The target is an RloB domain-containing protein from Clostridiaceae.

Target sequence: MAKLNRAGRKHKRNEGTKEAQPGNYLIVTEGTETEVNYFKNIKRIIESSFNNNIIVEKIELDVQGTARSTKVLVNEAIKKRSLKAYSEVWVVFDKDDNQDFDEAISLAKREGLNVAWSNECFELWLLLHFQDLKSAIGRNDYYSKLTTHFKNKNINDGKYNKNINNIFDITSEYVAAAIKRSNALMEDHKKSNIISETKMNPGTKVQDLVSELIQYIK

Starting nanobody, numbered sequentially along its chain: EVQLAESGGGLVEPGGSLRLSCAASGRSLVFMSMGWGRQAPGKQRELVATIAVGGTTNYVDSVKGRFTISRDNAKNTVYLQMNSLKPEDTAVYYCNAKAIGPDYSPIDSWGQGTQVTVSS

Backbone model:
Amino acid sequence: MAKLNRAGRKHKRNEGTKEAQPGNYLIVTEGTETEVNYFKNIKRIIESSFNNNIIVEKIELDVQGTARSTKVLVNEAIKKRSLKAYSEVWVVFDKDDNQDFDEAISLAKREGLNVAWSNECFELWLLLHFQDLKSAIGRNDYYSKLTTHFKNKNINDGKYNKNINNIFDITSEYVAAAIKRSNALMEDHKKSNIISETKMNPGTKVQDLVSELIQYIK
Amino acid sequence: EVQLAESGGGLVEPGGSLRLSCAASGRSLVFMSMGWGRQAPGKQRELVATIAVGGTTNYVDSVKGRFTISRDNAKNTVYLQMNSLKPEDTAVYYCNAKAIGPDYSPIDSWGQGTQVTVSS
Repeated sequence: MAKLNRAGRKHKRNEGTKEAQPGNYLIVTEGTETEVNYFKNIKRIIESSFNNNIIVEKIELDVQGTARSTKVLVNEAIKKRSLKAYSEVWVVFDKDDNQDFDEAISLAKREGLNVAWSNECFELWLLLHFQDLKSAIGRNDYYSKLTTHFKNKNINDGKYNKNINNIFDITSEYVAAAIKRSNALMEDHKKSNIISETKMNPGTKVQDLVSELIQYIK
Repeated sequence: EVQLAESGGGLVEPGGSLRLSCAASGRSLVFMSMGWGRQAPGKQRELVATIAVGGTTNYVDSVKGRFTISRDNAKNTVYLQMNSLKPEDTAVYYCNAKAIGPDYSPIDSWGQGTQVTVSS
């Protein structure tokens, strides 16, 4: 039963020690209902065993034309951070059609926020639960590939969509594989000397947020 | 280590019912995905019913509508209600627990099994 978290010692959760207690988290995203539900699922599991609060905040951005500013999301997270004491603040966003992707990541890091970005989209993180992906693909290709995996594993009646309530539950068996594959992708970009996150396609840092959270449910 | 103890197996006539139980210890069900697998003679073990950490259930086609998996977190116990049993359901049934372990390595534990025989 005893496992140490980031304290580097063996862990014994909440048993009268000063180790491994989750703090309060703020997670700010503009993603789909499936993405929001993913983090809300994890929130519910953690809060069932700990006396902490994880806030998952979806921000609706007013998108004009074909482009939007991800920096607006980062600035909203900075504002919300000032309203309460949080141990960690995370912003979650996709490359998608955003022209300021690299700038938004840089801004968040300078302001002390953590960033869980995906290039091209959050569905990359989900797909990596079931397979590797080495080359960029289109958004509809993500949906098609996820649907095929869902059919093959008899998940969610063989259907993937943007509004799955229990998305963490139905993917959690494969989360270790997803973390490994995501990290391998990022290592491949590093070996290729790709510096711009815009050019890291496919690439994702969602594994960093997920790893941070699931340390408390193991 | 997670430890799993199955019970409730036995001999039953076609069309009958059985309820299997799996008592878990060493770890709370709240943090585990649970399942029931079965292994018929000469065949590989197959998962037939699962219940995820958040309560989502899933079934293979051959048991949908006949089997129901459930959990009682207060008793740290998972159940498989098996109705309308058929001879092809004859197998050793094993409880399965999956969890996220240290360094995110998967934990995948199985019980000792309980025999279910459906025969005239």

All structures and outcomes here are inferred from a computer model rather than measured.

## Mutant 1: Asn58 to Asp

Changing binder Asn58 to Asp, in CDR2, is predicted to impair binding. The asparagine only grazes target Lys153 and Asn154. An acid near a lysine might look attractive, but the model cannot place this mutant reliably, so there are no new contacts to explain the result. The starting nanobody remains the parent sequence, the best design so far and the one on which each mutant is built.

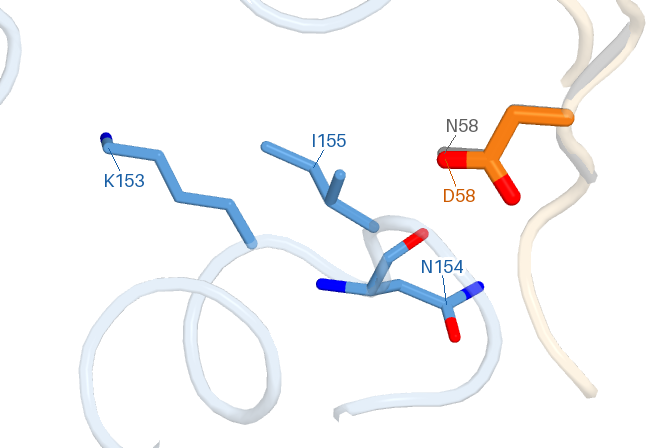
Asn58 to Asp, overlaid on the parent's pose, with the old side chain gray, the new one orange and target Lys153, Asn154 and Ile155 blue. Only one of the repeated predictions is pictured each time, with dashes for its possible hydrogen bonds; the discussion ignores those that don't recur across predictions.

## Mutant 2: three CDR3 changes

Together, Ile100 to Val, Pro102 to Tyr and Tyr104 to Trp underperform in silico and are dropped. In the parent, Ile100 rests against target Val175 and Ile214, while Pro102 has no steady partner. Binder Tyr104 lies against target Ile179, Ser211 and Ile214 and hydrogen-bonds to the Ser211 backbone. Resizing side chains may spoil the fit to this largely nonpolar helical surface, but the mutant's placement is uncertain and no single change can be blamed.

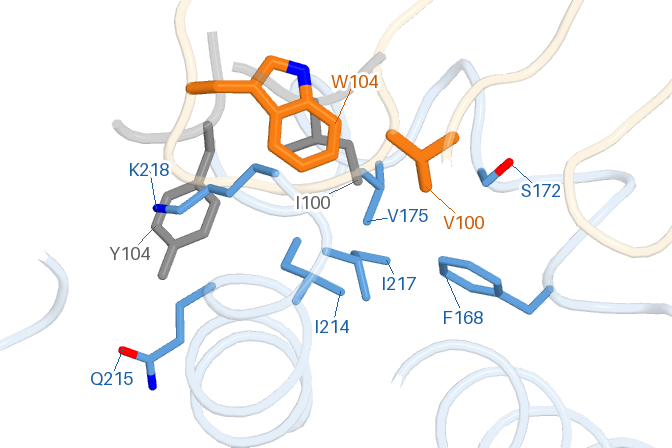
Tyr104 to Trp and Ile100 to Val, overlaid on the parent's pose near target Val175, Ile214 and Gln215.

## Mutant 3: Gly54 to Arg

Gly54 to Arg, in CDR2, is expected to hurt. The glycine hydrogen-bonds through its backbone to target Asp169. Arginine could in principle pair with that acid, yet the model finds no dependable arrangement. Glycine needs little room and allows unusual backbone angles, either of which may matter here, and it stays.

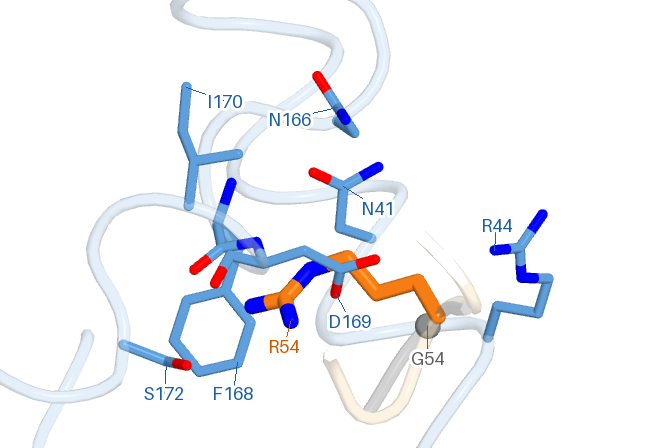
Gly54 to Arg, overlaid on the parent's pose near target Arg44, Asn166 and Asp169.

## Mutant 4: Pro102 to Leu

With Pro102 to Leu, the nanobody is less likely to bind, by the model. The proline makes no consistent target contact and the mutant has no reliable placement, so contacts offer no explanation. Proline restricts the backbone and may help shape CDR3 for its neighbours. It is retained.

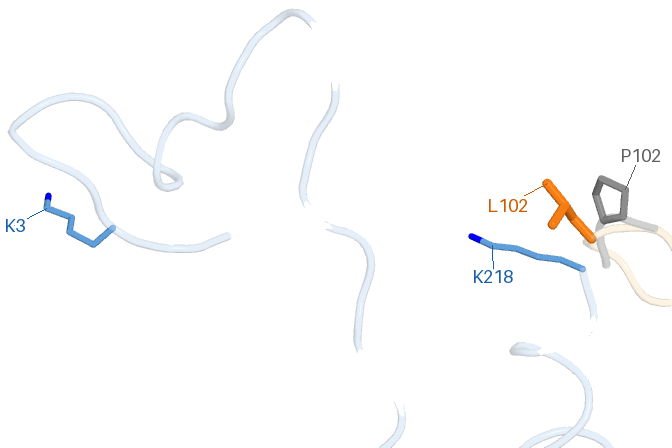
Pro102 to Leu, shown with target Lys3 and Lys218.

## Mutant 5: Ala52 to Tyr

Ala52 to Tyr, in CDR2, is predicted to improve binding greatly. Alanine touches target Asp169, while the larger tyrosine also reaches target Ile170. Elsewhere, binder Lys64 gains a salt bridge to target Asp157, and binder Arg27 loses touch with target Lys218. The added nonpolar contact and charge pair plausibly help in this setting. This mutant becomes the parent sequence.

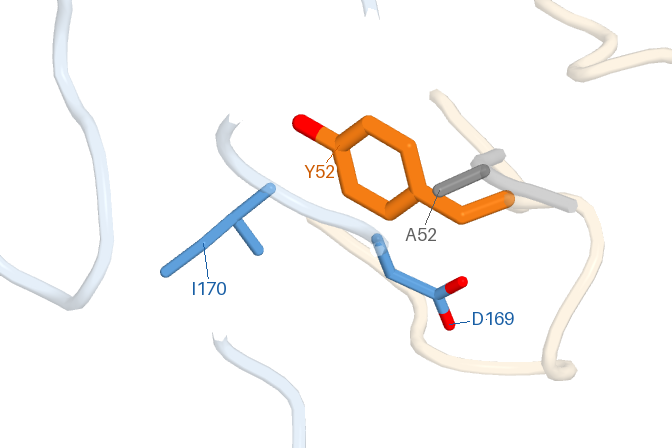
Ala52 to Tyr beside target Asp169 and Ile170.

## Mutant 6: Gly54 to Arg alongside Tyr52

Repeated on the new parent, Gly54 to Arg underperforms badly in silico. Once again, a complex with a backbone hydrogen bond from Gly54 to target Asp169 gives way to one the model cannot settle. Binder Tyr52 does not make the arginine tolerable, and the parent stands.

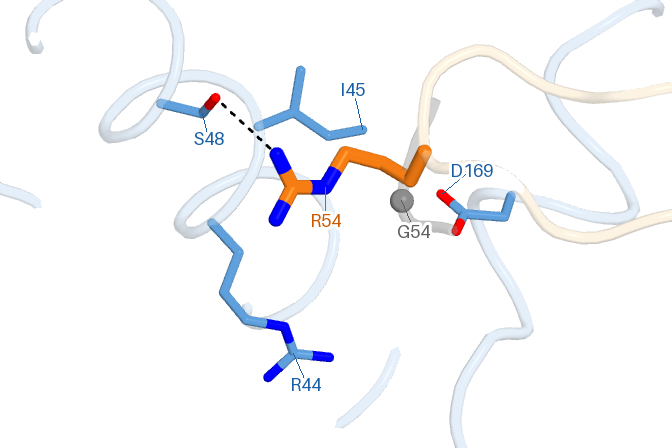
Gly54 to Arg with target Arg44, Ile45, Ser48 and Asp169.

## Mutant 7: Tyr52 to Asn

Predicted binding is sharply reduced by Tyr52 to Asn. Tyrosine lies against target Asp169 and Ile170, whereas the asparagine mutant has no trustworthy placement. A short polar amide is probably a poor substitute for a ring beside an isoleucine. The parent sequence keeps Tyr52.

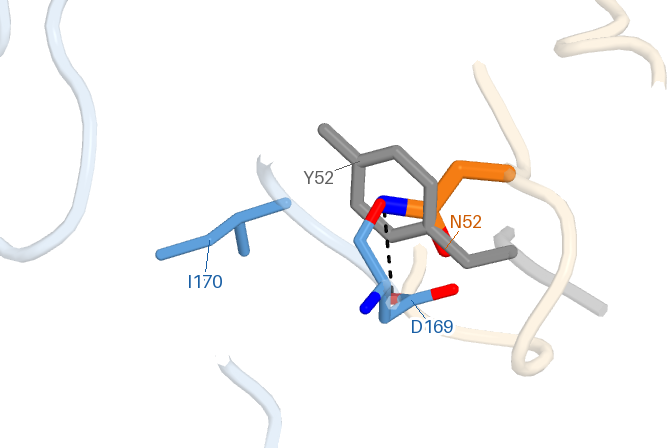
Tyr52 to Asn beside target Asp169 and Ile170.

## Mutant 8: Met32 to Leu

Met32 to Leu, in CDR1, is expected to help. Methionine has no steady target contact, but leucine meets target Ser172 and the nanobody settles into an adjusted position. Binder Val30 now touches target Ile217, and the backbones of binder Gly55 and Thr56 hydrogen-bond to target Asp169. In exchange, binder Phe31 leaves target Ser49 and Ile217, and binder Tyr52 leaves target Ile170. The benefit may owe as much to this reseating as to leucine's own contact. Leu32 joins the parent sequence.

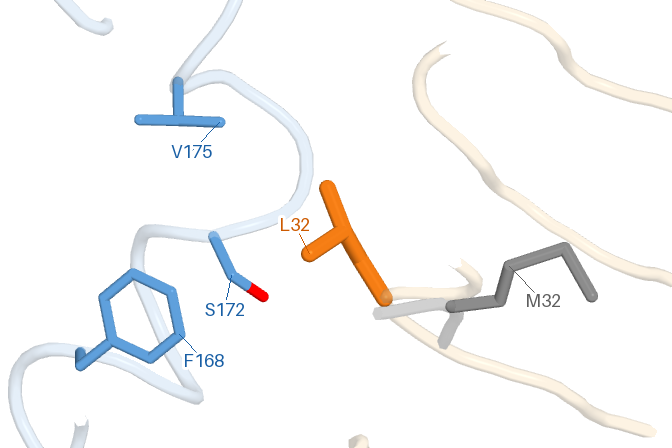
Met32 to Leu near target Phe168, Ser172 and Val175, with the old binder overlaid on the new pose.

## Mutant 9: a change in each CDR

The combination of Arg27 to Asp, Tyr52 to Gly and Tyr104 to Phe outperforms the parent in silico. Binder position 27 has no steady contact before or after. Gly52 only brushes target Asp169, but the rest of CDR2 engages further: the Val53 backbone hydrogen-bonds to that aspartate, Thr56 meets target Ile170, and Asn58 hydrogen-bonds to the backbone of target Asn154.

Lacking a hydroxyl, Phe104 gives up the hydrogen bond to target Ser211, but still touches it and Ile179 and adds Ile214. Removing the ring at position 52, which no longer reaches target Ile170, may let CDR2 sit closer, although this mutant alone cannot apportion credit. All three changes are carried forward.

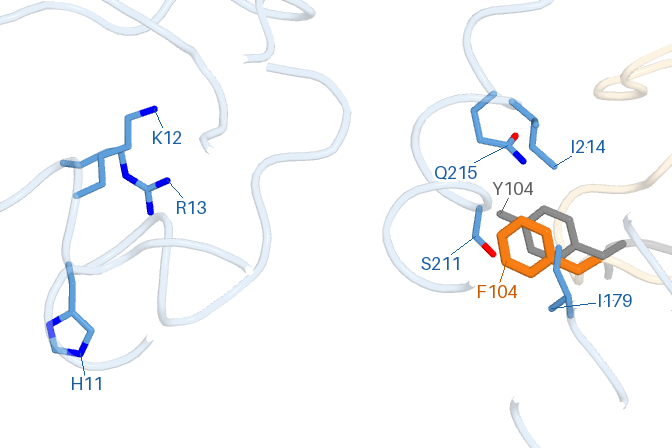
Tyr104 to Phe among target Ile179, Ser211, Ile214 and Gln215.

## Mutant 10: Phe104 to Tyr

Changing Phe104 back to Tyr is predicted to impair binding. Both rings touch target Ile179 and Ser211, but tyrosine trades target Ile214 for the polar Gln215. This isolates one of the previous three changes and suggests that a plain nonpolar ring fits better against the two isoleucines. Phe104 stays.

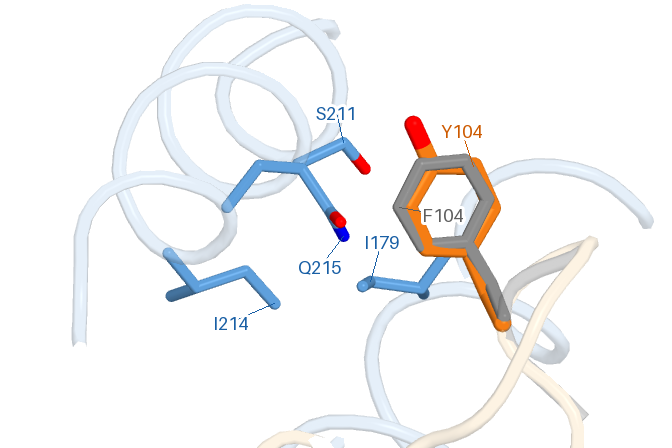
Phe104 to Tyr among target Ile179, Ser211, Ile214 and Gln215.

## Mutant 11: Gly52 to Ile

Gly52 to Ile makes the nanobody less likely to bind, by the model, and is not kept. Isoleucine touches target Asp169 more fully than glycine does. However, binder Val53 loses its backbone hydrogen bond to that residue, binder Thr56 no longer nestles against it, and binder Leu32 leaves target Ser172. In this arrangement a branched side chain seems to wedge the loop away, gaining a contact at its neighbours' expense.

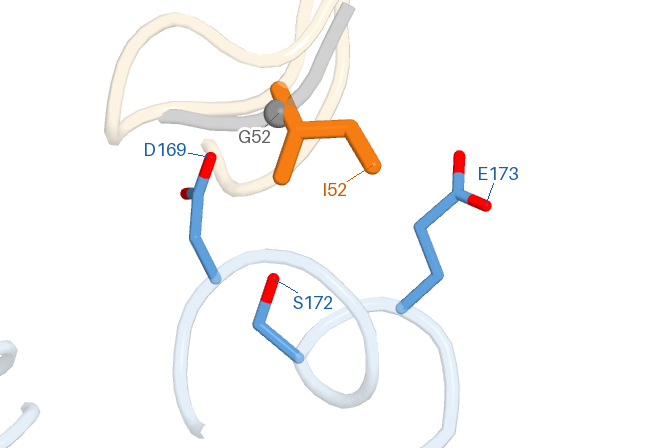
Gly52 to Ile near target Asp169, Ser172 and Glu173.

## Mutant 12: Gly54 to Lys

Gly54 to Lys is expected to hurt severely. In place of glycine's backbone hydrogen bond to target Asp169, lysine forms a salt bridge with target Glu88 and lies against target Trp90 and Asn114. These contacts belong to a different docking arrangement, which suggests that lysine is poorly accommodated in the original one. The parent sequence is unchanged.

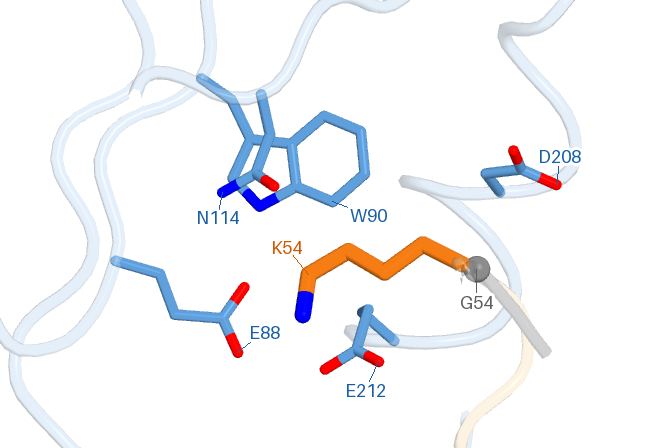
Gly54 to Lys near target Glu88, Trp90 and Asn114, with the old binder overlaid on the new pose.

## Mutant 13: Ile100 to Met

After Ile100 to Met, in CDR3, predicted binding is essentially unchanged. Both side chains touch target Ala176 and Ile214, although binder Phe104 loses its own contact with Ile214. The site appears to accept either nonpolar residue, branched or flexible. With no clear gain, the parent keeps Ile100.

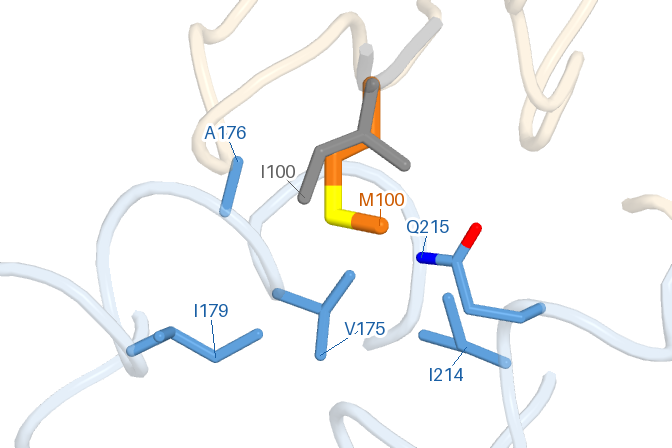
Ile100 to Met beside target Val175, Ala176, Ile179 and Ile214.

## Mutant 14: changes in CDR2 and CDR3

Combining Val53 to Leu, Ile100 to Val and Phe104 to Arg is predicted to impair binding greatly. Leu53 keeps the contact with target Ile45 and the backbone bond to Asp169, and adds target Ile217. Val100 retains isoleucine's partners. Arg104 still touches target Ile179 and Ser211 and gains a bond to the Ser211 backbone, but exchanges Ile214 for Gln215, as tyrosine does. A charge on this nonpolar patch is a reasonable suspect, though it is not tested alone. None of the changes is kept.

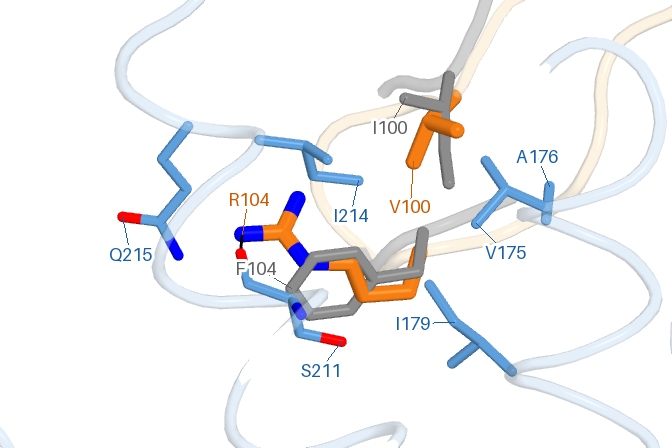
Phe104 to Arg and Ile100 to Val near target Ala176, Ile179, Ser211, Ile214 and Gln215.

## Mutant 15: Gly54 to His

Gly54 to His underperforms by a wide margin in silico. Histidine preserves the backbone bond to target Asp169, presses against target Arg44, Ile45 and Asp169, and hydrogen-bonds to Arg44. Binder Ile100 also gains target Val175. These added contacts do not explain the result; crowding or loop strain may outweigh them. Glycine remains.

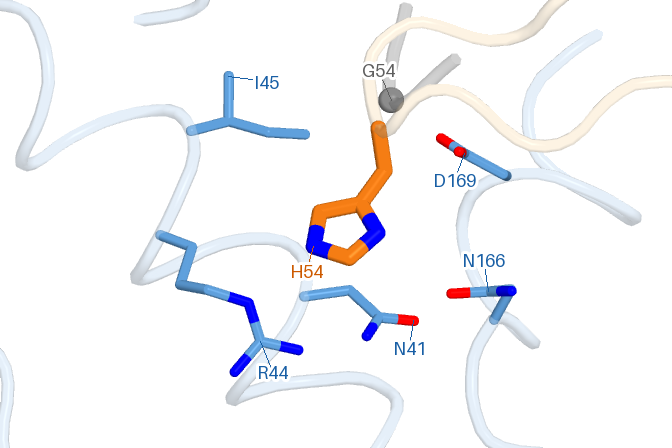
Gly54 to His with target Arg44, Ile45 and Asp169.

## Mutant 16: Gly54 to Glu

With Gly54 to Glu, predicted binding is reduced. Glutamate keeps the backbone bond to target Asp169 and adds a salt bridge to target Arg44, a hydrogen bond to Asn41, and contact with Ile45 and Asp169. It also brings its negative charge close to that of Asp169. Pairing with Arg44 may explain why it costs less than histidine, but apparently cannot offset the repulsion and added bulk. The change is dropped.

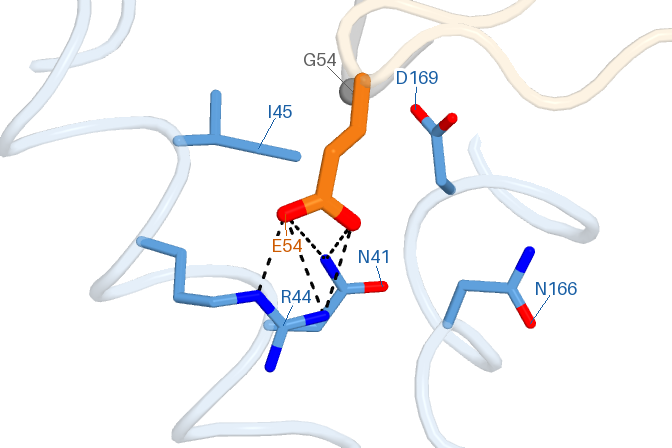
Gly54 to Glu with target Asn41, Arg44, Ile45 and Asp169.

## Mutant 17: Gly54 to Tyr

Gly54 to Tyr leaves the nanobody far less likely to bind, by the model. The ring spreads across target Asn41, Arg44, Ile45, Asn166 and Asp169, with a new hydrogen bond to Arg44 and the backbone bond to Asp169 intact. Meanwhile, binder Leu32 loses target Ser172, and binder Asn58 loses its bond to target Asn154. Bulk here seems to disturb the wider interface, and glycine is kept.

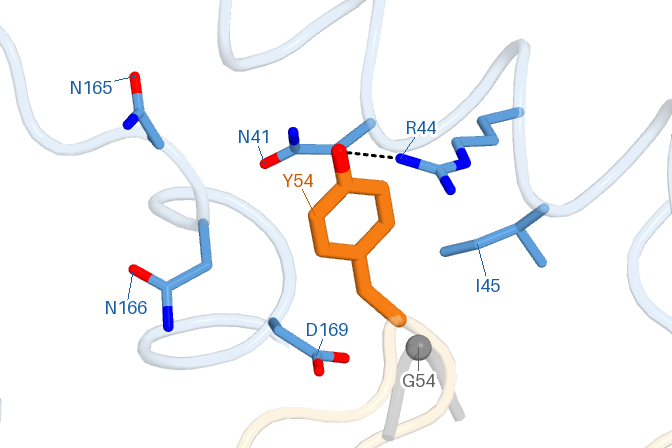
Gly54 to Tyr with target Asn41, Arg44, Ile45, Asn166 and Asp169.

## What the predictions favor

The best design overall is mutant 9, which differs from the start by Arg27 to Asp, Met32 to Leu, Ala52 to Gly and Tyr104 to Phe. It far outperforms the starting nanobody in silico, and its interface is modelled with confidence.

Final sequence: EVQLAESGGGLVEPGGSLRLSCAASGDSLVFLSMGWGRQAPGKQRELVATIGVGGTTNYVDSVKGRFTISRDNAKNTVYLQMNSLKPEDTAVYYCNAKAIGPDFSPIDSWGQGTQVTVSS

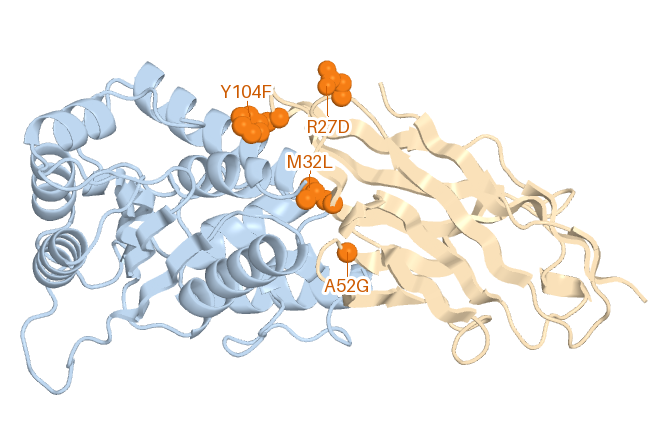
The final complex, with the target pale blue, the binder pale orange and side chains that differ from the start as orange spheres.

The predictions favor a compact CDR2 wrapped around target Asp169, which hydrogen-bonds to the backbones of binder Val53, Gly54, Gly55 and Thr56. Nonpolar Val53 also meets target Ile45, while the small polar side chains of Thr56 and Asn58 bond to target Asn166 and Asn154, respectively. Position 54 favors glycine over every replacement tried. Position 52 depends on context: tyrosine beats alanine and asparagine early on, whereas glycine beats isoleucine in the later arrangement.

In CDR3, the model favors nonpolar side chains against target Ala176, Ile179 and Ile214, with isoleucine or methionine at 100 and phenylalanine at 104, supported by binder Pro106. In CDR1, it prefers leucine to methionine at 32, beside target Ser172. Binder Val30 against target Ile217, and binder Ser33 and Lys98 against target Glu173, complete the interface, though they are never varied.

The predictions argue against any side chain tried at 54, a polar group at 104, and, in the starting nanobody, Asp58 or Leu102. On this target, extra contacts alone are a poor guide, and the model appears to favor those that leave CDR2 closely seated on target Asp169.